A minibinder against an I36 family peptidase inhibitor from Micromonospora echinofusca

The starting design is a 69-residue helical minibinder that sits against strands and loops of its target, a Micromonospora echinofusca protein of peptidase inhibitor family I36. All structures and outcomes here come from computation, and none has been measured.

Target sequence: MIDPKTGAVVSSQPISEFSTLISNTNSCTNTSYACYHSGATPYAHQGFYGTAGTLNGSWPSRIGGKSGSYTAKFCWADGGTVCSPIYGPGATWSYADGRLRTGTSVTIY

Starting binder sequence: GRESYSMSARASARELIAVLRANRGNRAALRRILRTFRRAARRGGAERFEFESEEDLREVIRALEELLR

The predicted pose of the binder on its target:
């Protein structure tokens, strides 16, 4: 069982060997992180930081995101893989239709 | 499958270059990206950033070198 208040735990499981280049955490309070925003409880916002590359994952209930201090692209499932434009630092975005989608990857350049 | 070649997932060298040009005042960020991309190019790493080809990665590297000149 996961603690929905902290949102901790899930993202830390398989990274003990090495995070290839991007670290993922269940928090976006750090303003420098790229973030894939949750639009629904109990799903946490997902923060991303570190060196460049693509991190694949499954992050339900995404509504939008931000680039933080990074140049970043976000992809999701919507009948296939669909991706945002590439955002330079300081951008914030959200789905125009307000619908939630499962995020499938984040790329930091 | 055909979905593995969906163009919606791919990074465009042109799109990235435009974003980097728009952010050219942040030279430290551009230098970090250039260093990372040069390292990746030595190992055939264009797929790591979802470019279609190694040529696209090299095109971005050339653009970064110009912007930082």
């Amino acid at each position: 069982m996961i603690d929905p208040k902290t949102g901790a735990v899930v993202s830390s499981q398989p990274i003990s060997e090495f995070s290839t280049l991007i670290s993922n955490t269940n928090s976006c309070t750090n303003t420098s992180y790229a973030c894939y925003h949750s639009g629904a409880t109990p799903y946490a916002h997902q923060g991303f930081y570190g060196t460049a590359g693509t991190l694949n994952g499954s992050w339900p209930s995404r509504i939008g995101g931000k680039s933080g201090s990074y140049t970043a692209k976000f992809c999701w499932a919507d009948g296939g893989t669909v991706c945002s434009p590439i955002y330079g630092p300081g951008a914030t975005w959200s789905y125009a239709d307000g619908r939630l989608r499962t995020g499938t990857s984040v790329t930091i350049y | 499958g055909r979905e593995s070649y969906s163009m919606s997932a791919r990074a465009s060298a042109r799109e990235l270059i435009a974003v980097l040009r728009a952010n050219r005042g942040n030279r430290a960020a551009l230098r970090r990206i250039l260093r990372t991309f040069r390292r990746a190019a030595r190992r055939g790493g264009a797929e790591r950033f979802e470019f279609e080809s190694e040529e696209d990665l090299r095109e971005v590297i050339r653009a970064l070198e110009e912007l930082l000149r």

The binder's first helix lays Glu15, Leu16 and Val19 against target Ile86, with Glu15 also hydrogen bonding to that residue's backbone and Asn23 touching target Pro89. Binder Ala11, Leu16, Ile33, Phe37 and Phe49 surround target Tyr109. From the third helix, Arg48 hydrogen bonds to target Ala52 and Thr54, while Phe49 covers target Ala52 and Gly53. Target Lys73 meets the backbone of binder Ala9 and forms a salt bridge with binder Glu50.

Each round mutates the binder and compares it with the running best, initially this design.

The first round, Glu50→Ile, makes no real difference to the calculation. The salt bridge to target Lys73 gives way to nonpolar contact with target Gly53 and Tyr109, and the binder shifts, losing Arg48's hydrogen bonds to target Thr54. The new packing may roughly offset these losses. The starting design stays.

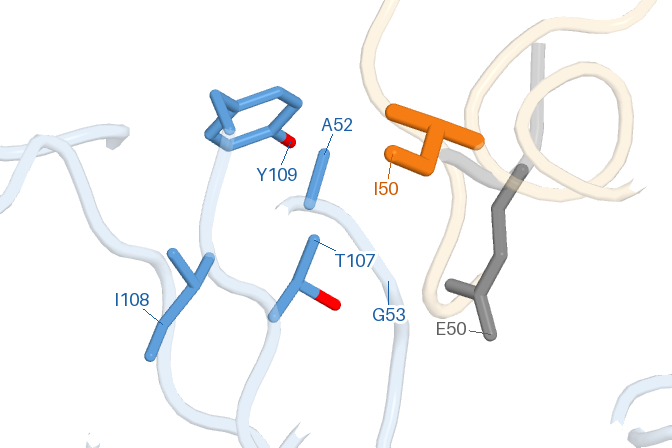
Glu50→Ile near target Gly53 and Tyr109, with the old binder laid onto the new pose, the old side chain gray, the new one orange and target residues blue. These views use one predicted model apiece and draw its polar contacts as dashes; the text follows the consensus of the predictions, so the two can differ.

Ala9→Glu together with Glu15→Phe is strongly disfavored by the calculation. No reliable placement of the binder emerges. Phenylalanine cannot make Glu15's side-chain hydrogen bond to target Ile86, and glutamate adds bulk and charge where Ala9's backbone meets target Lys73, but the two effects cannot be separated.

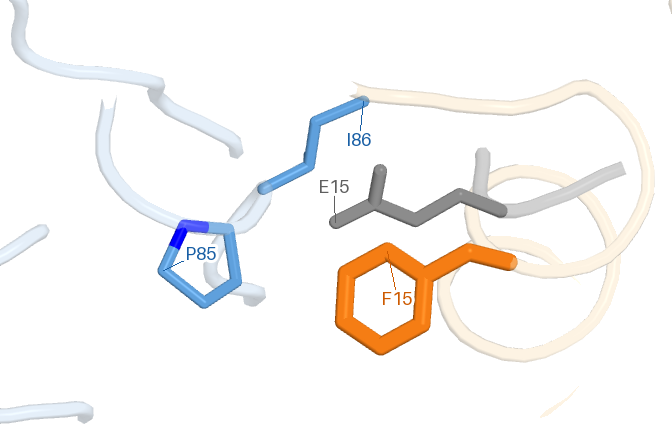
Glu15→Phe beside target Pro85 and Ile86.

The next round pairs Leu16→Phe with Phe49→Tyr, and the calculation goes heavily against it. Again the binding arrangement is uncertain. Both mutations enlarge side chains that touched target Tyr109, so crowding is plausible, though this round cannot assign it to either.

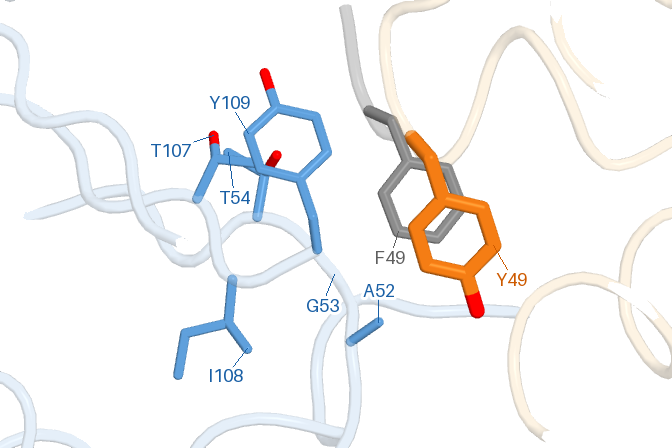
Phe49→Tyr among target Ala52, Gly53 and Tyr109.

Phe49→His is disfavored. The smaller, more polar ring keeps contact with target Ala52 but leaves Gly53 and Tyr109. In the shifted pose, binder Glu50 gains hydrogen bonds to target Thr54 and Thr107, while Arg48 loses its bonds to Thr54. The new polar contacts apparently do not make up for what is lost.

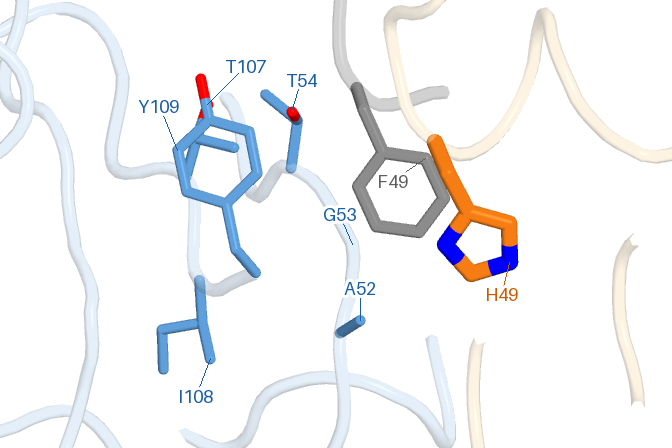
Phe49→His with target Ala52, Gly53, Thr54 and Tyr109.

Glu50→Asp with Glu52→Ala is favored by the calculation, and the pair becomes the running best. Aspartate keeps the salt bridge to target Lys73 and, being a carbon shorter, also lies against that lysine. The backbone of binder Phe49 gains a hydrogen bond to target Tyr109. Binder position 52 has no lasting target contact before or after, but this round alone cannot divide the credit.

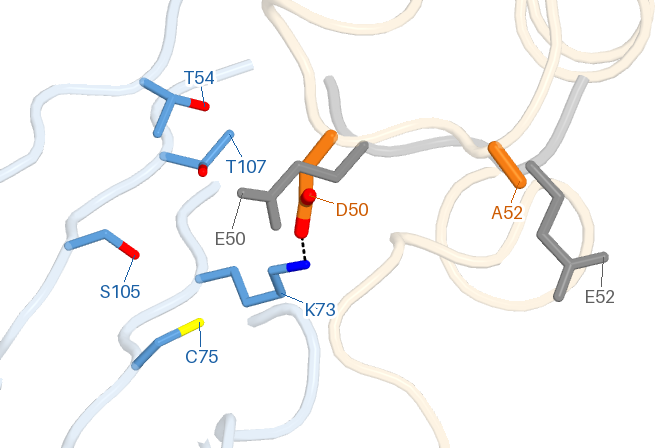
Glu50→Asp and Glu52→Ala, with target Thr54, Lys73 and Thr107.

Asp50→Glu, which restores the longer acid while keeping binder Ala52, is disfavored. The salt bridge survives, but the close packing with target Lys73 and Phe49's backbone bond to target Tyr109 both disappear. This isolates a benefit of aspartate, whose shorter reach probably lets this stretch of binder settle closer to the target.

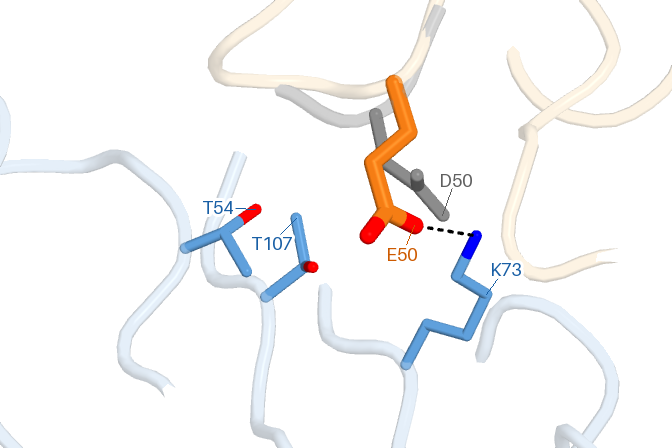
Asp50→Glu near target Thr54, Lys73 and Thr107.

When Val19→Ile accompanies Asp50→Glu, the result is strongly disfavored. Glutamate gives up the same contacts as before, while Ile19 touches target Ile86 just as valine did. The drop exceeds that of Asp50→Glu alone, suggesting that the extra carbon at position 19 carries its own cost, although the contacts do not show why.

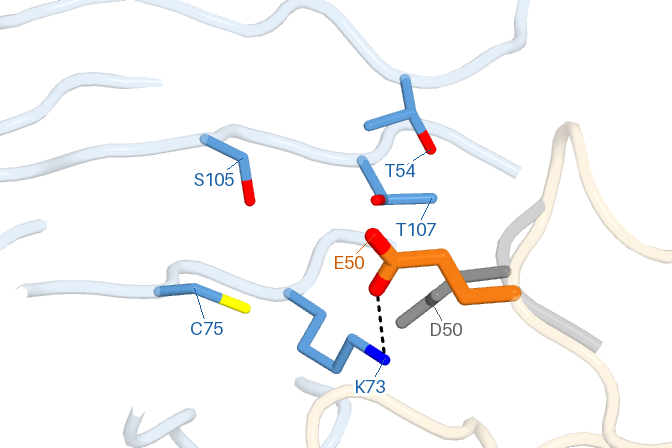
Asp50→Glu with target Lys73, Ser105 and Thr107.

The calculation disfavors Phe49→Tyr on its own by a wide margin. Tyrosine retains the contacts with target Ala52, Gly53 and Tyr109, including the backbone hydrogen bond, yet the binder moves. Those contacts do not explain the result; one possibility is that the added hydroxyl fits poorly in a largely nonpolar spot.

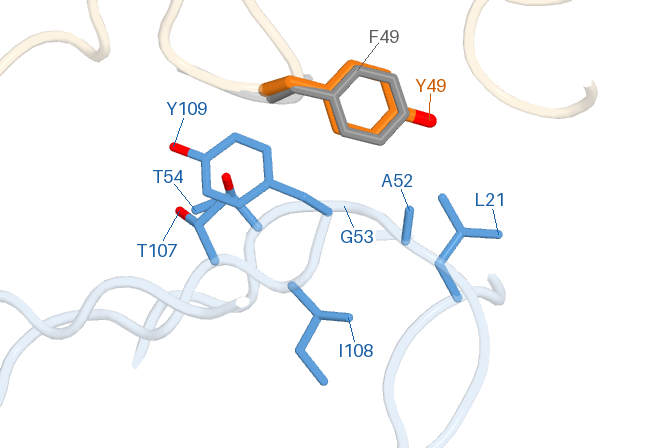
Phe49→Tyr among target Leu21, Ala52, Gly53 and Tyr109.

Leu16→Gln combined with Asn23→Arg is also heavily disfavored, and the binder finds no dependable position. Glutamine puts a polar amide where leucine bridged target Ile86 and Tyr109, and arginine brings a long, charged chain to the contact with target Pro89. Either or both could be responsible.

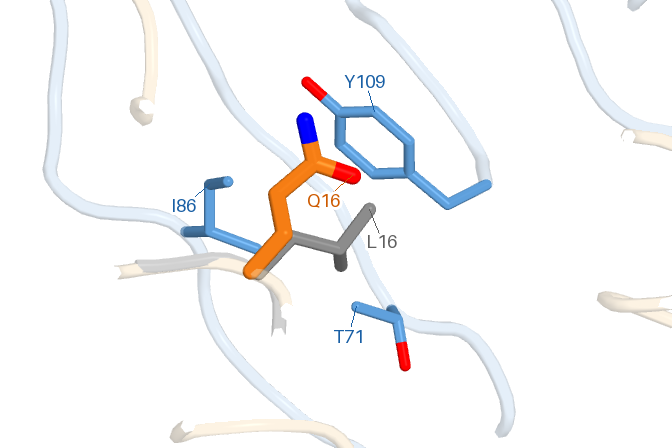
Leu16→Gln near target Thr71, Ile86 and Tyr109, with the variant laid onto the earlier design's pose.

Phe37→Val, in the second helix, is strongly disfavored. Phenylalanine rested against target Tyr109, whereas valine keeps no steady hold on the target. Binder Ala11 picks up target Lys73 and Ile86, and binder Thr36 reaches target Ala52, but these small side chains seem a poor substitute for the aromatic ring.

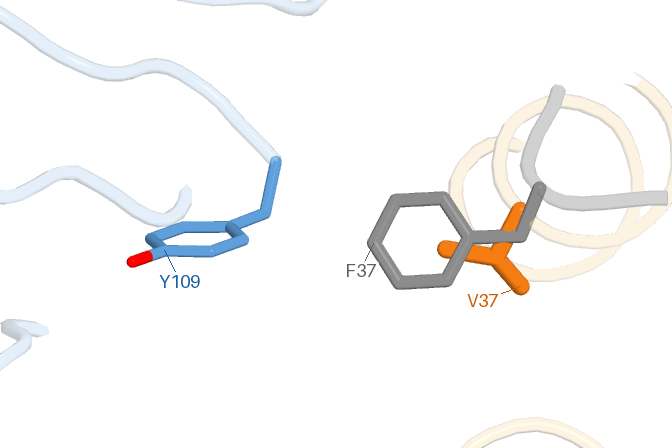
Phe37→Val beside target Tyr109.

With Leu16→Phe alone, the calculation is again sharply unfavorable. Leucine's contacts with target Ile86 and Tyr109 are replaced by no trustworthy arrangement at all. Since phenylalanine is also hydrophobic, the likely problem is shape, with a rigid ring too large for the space between those residues.

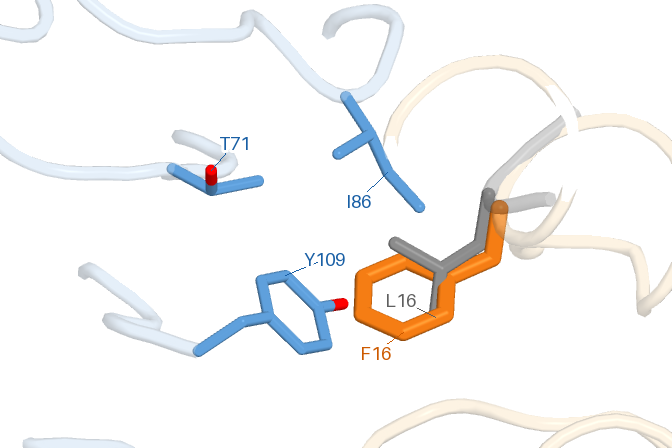
Leu16→Phe with target Thr71, Ile86 and Tyr109.

Phe49→Ile is favored and joins the running best. Isoleucine keeps target Ala52, releases Gly53 and Tyr109, and reaches target Phe18. The binder shifts so that Thr36, Arg39 and Ala40 of its second helix also meet Phe18, while Asn23 leaves target Pro89 and Arg48 loses its bonds to target Thr54. Set beside histidine and tyrosine, this suggests that position 49 suits a nonpolar side chain, and that a compact one lets the binder close around Phe18.

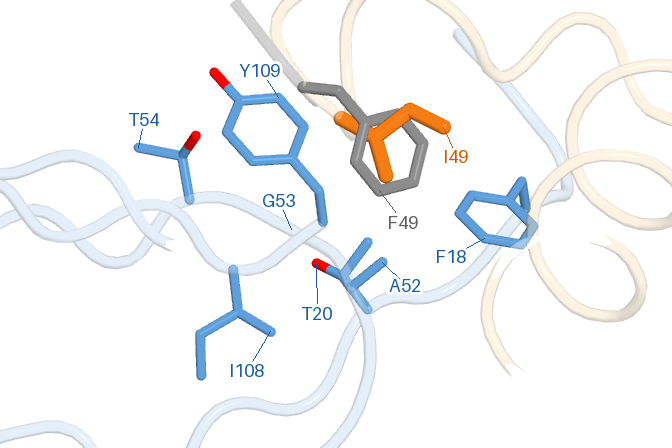
Phe49→Ile with target Phe18, Ala52, Gly53 and Tyr109.

The calculation disfavors Thr36→Asn. Threonine lay against target Phe18, while asparagine only grazes target Ala52. Binder Arg39 and Arg43 also lose Phe18, and Asp50 loses target Thr107, although Arg48 regains a backbone bond to target Thr54. Threonine's methyl group probably suits the aromatic ring better than an amide does.

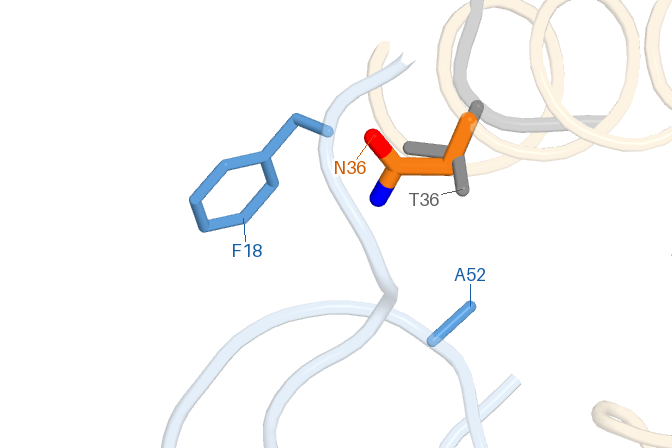
Thr36→Asn near target Phe18 and Ala52.

Arg2→Ala with Ser4→Pro is neither favored nor disfavored, and neither mutation is carried forward. Position 2 stays without a stable target contact, and position 4 trades a light brush with target Val82 for one with Cys83 and Pro85. Binder Asn23 returns to target Pro89 and Arg48 hydrogen bonds to the backbone of target Phe18, with no net benefit.

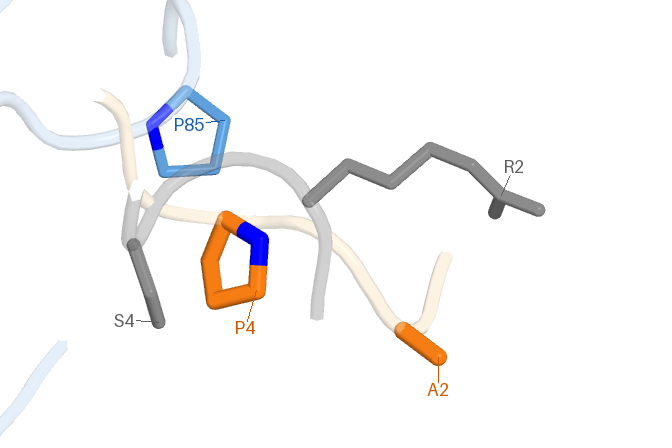
Ser4→Pro and Arg2→Ala with target Pro85, the old binder laid onto the new pose.

Glu15→Ile is disfavored by a large margin. Isoleucine still touches target Ile86 but cannot hydrogen bond to its backbone. Further away, binder Thr36 and Ile49 lose target Phe18, and Asp50 loses target Thr107. The glutamate's bond may therefore help align the whole interface, which would also fit the earlier result involving Phe15.

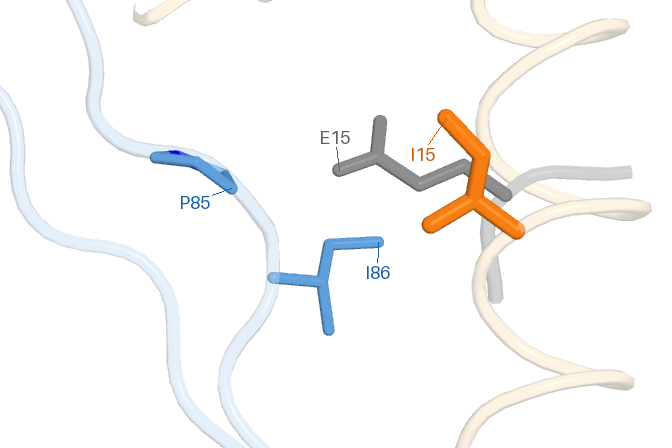
Glu15→Ile beside target Pro85 and Ile86.

Ala13→Pro is favored by the calculation and becomes the running best. Neither residue makes sustained contact with the target. Binder Arg48 gains a hydrogen bond to the backbone of target Phe18, but that bond also appeared without benefit in the Arg2→Ala and Ser4→Pro round, so the contacts do not explain the gain. Proline near the start of the first helix may stiffen the local backbone in a useful shape.

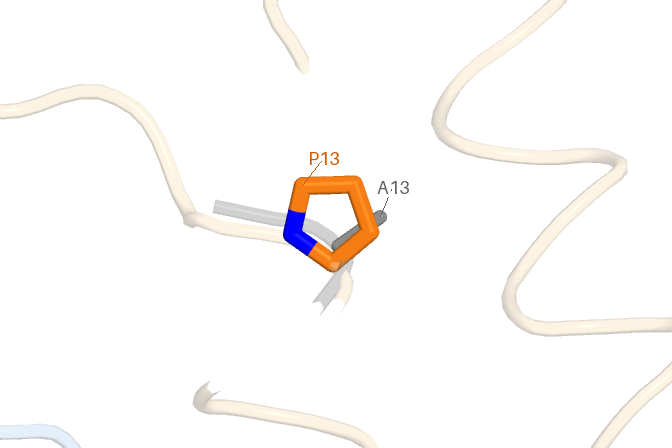
Ala13→Pro, with no target residue near enough to be drawn.

The best design overall carries Ala13→Pro, Phe49→Ile, Glu50→Asp and Glu52→Ala. The calculation strongly favors it over the start and predicts its interface with confidence.

Final binder sequence: GRESYSMSARASPRELIAVLRANRGNRAALRRILRTFRRAARRGGAERIDFASEEDLREVIRALEELLR

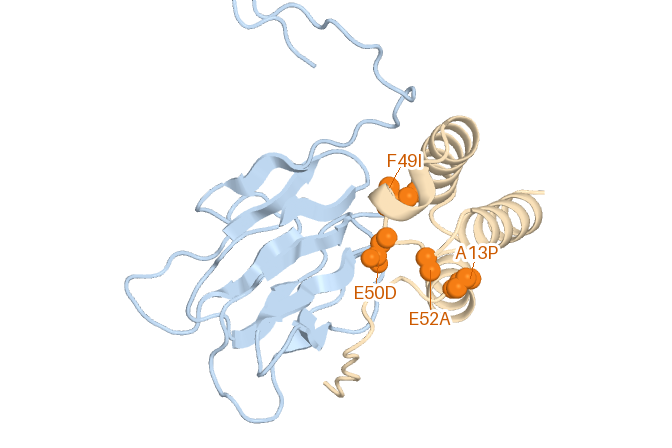
The whole final complex, with the target pale blue, the binder pale orange and side chains that differ from the start as orange spheres.

On this target, the predictions favor nonpolar cover for Ile86, Tyr109 and Phe18, held in place by well-positioned polar contacts. Around target Ile86 and Tyr109, they favor leucine at binder position 16, valine at 19, the phenylalanine ring at 37 and a hydrogen-bonding glutamate at 15. At target Phe18, they favor a compact hydrophobe at 49 and threonine at 36, supported by binder Arg39, Ala40, Arg43 and Arg48. Target Lys73 is best served by the short acid Asp50, which in the final model also hydrogen bonds to target Tyr109.

Proline is favored at binder position 13, away from the contact surface. Binder Tyr5 against target Trp76 and Val82, and Ser6 pairing backbones with target Cys83, extend the modelled interface but are untested by mutation. The predictions argue against extra bulk at 16 and probably 19, polar rings at 49, a small side chain at 37, an amide at 36, the longer acid at 50 and hydrophobic replacement of Glu15.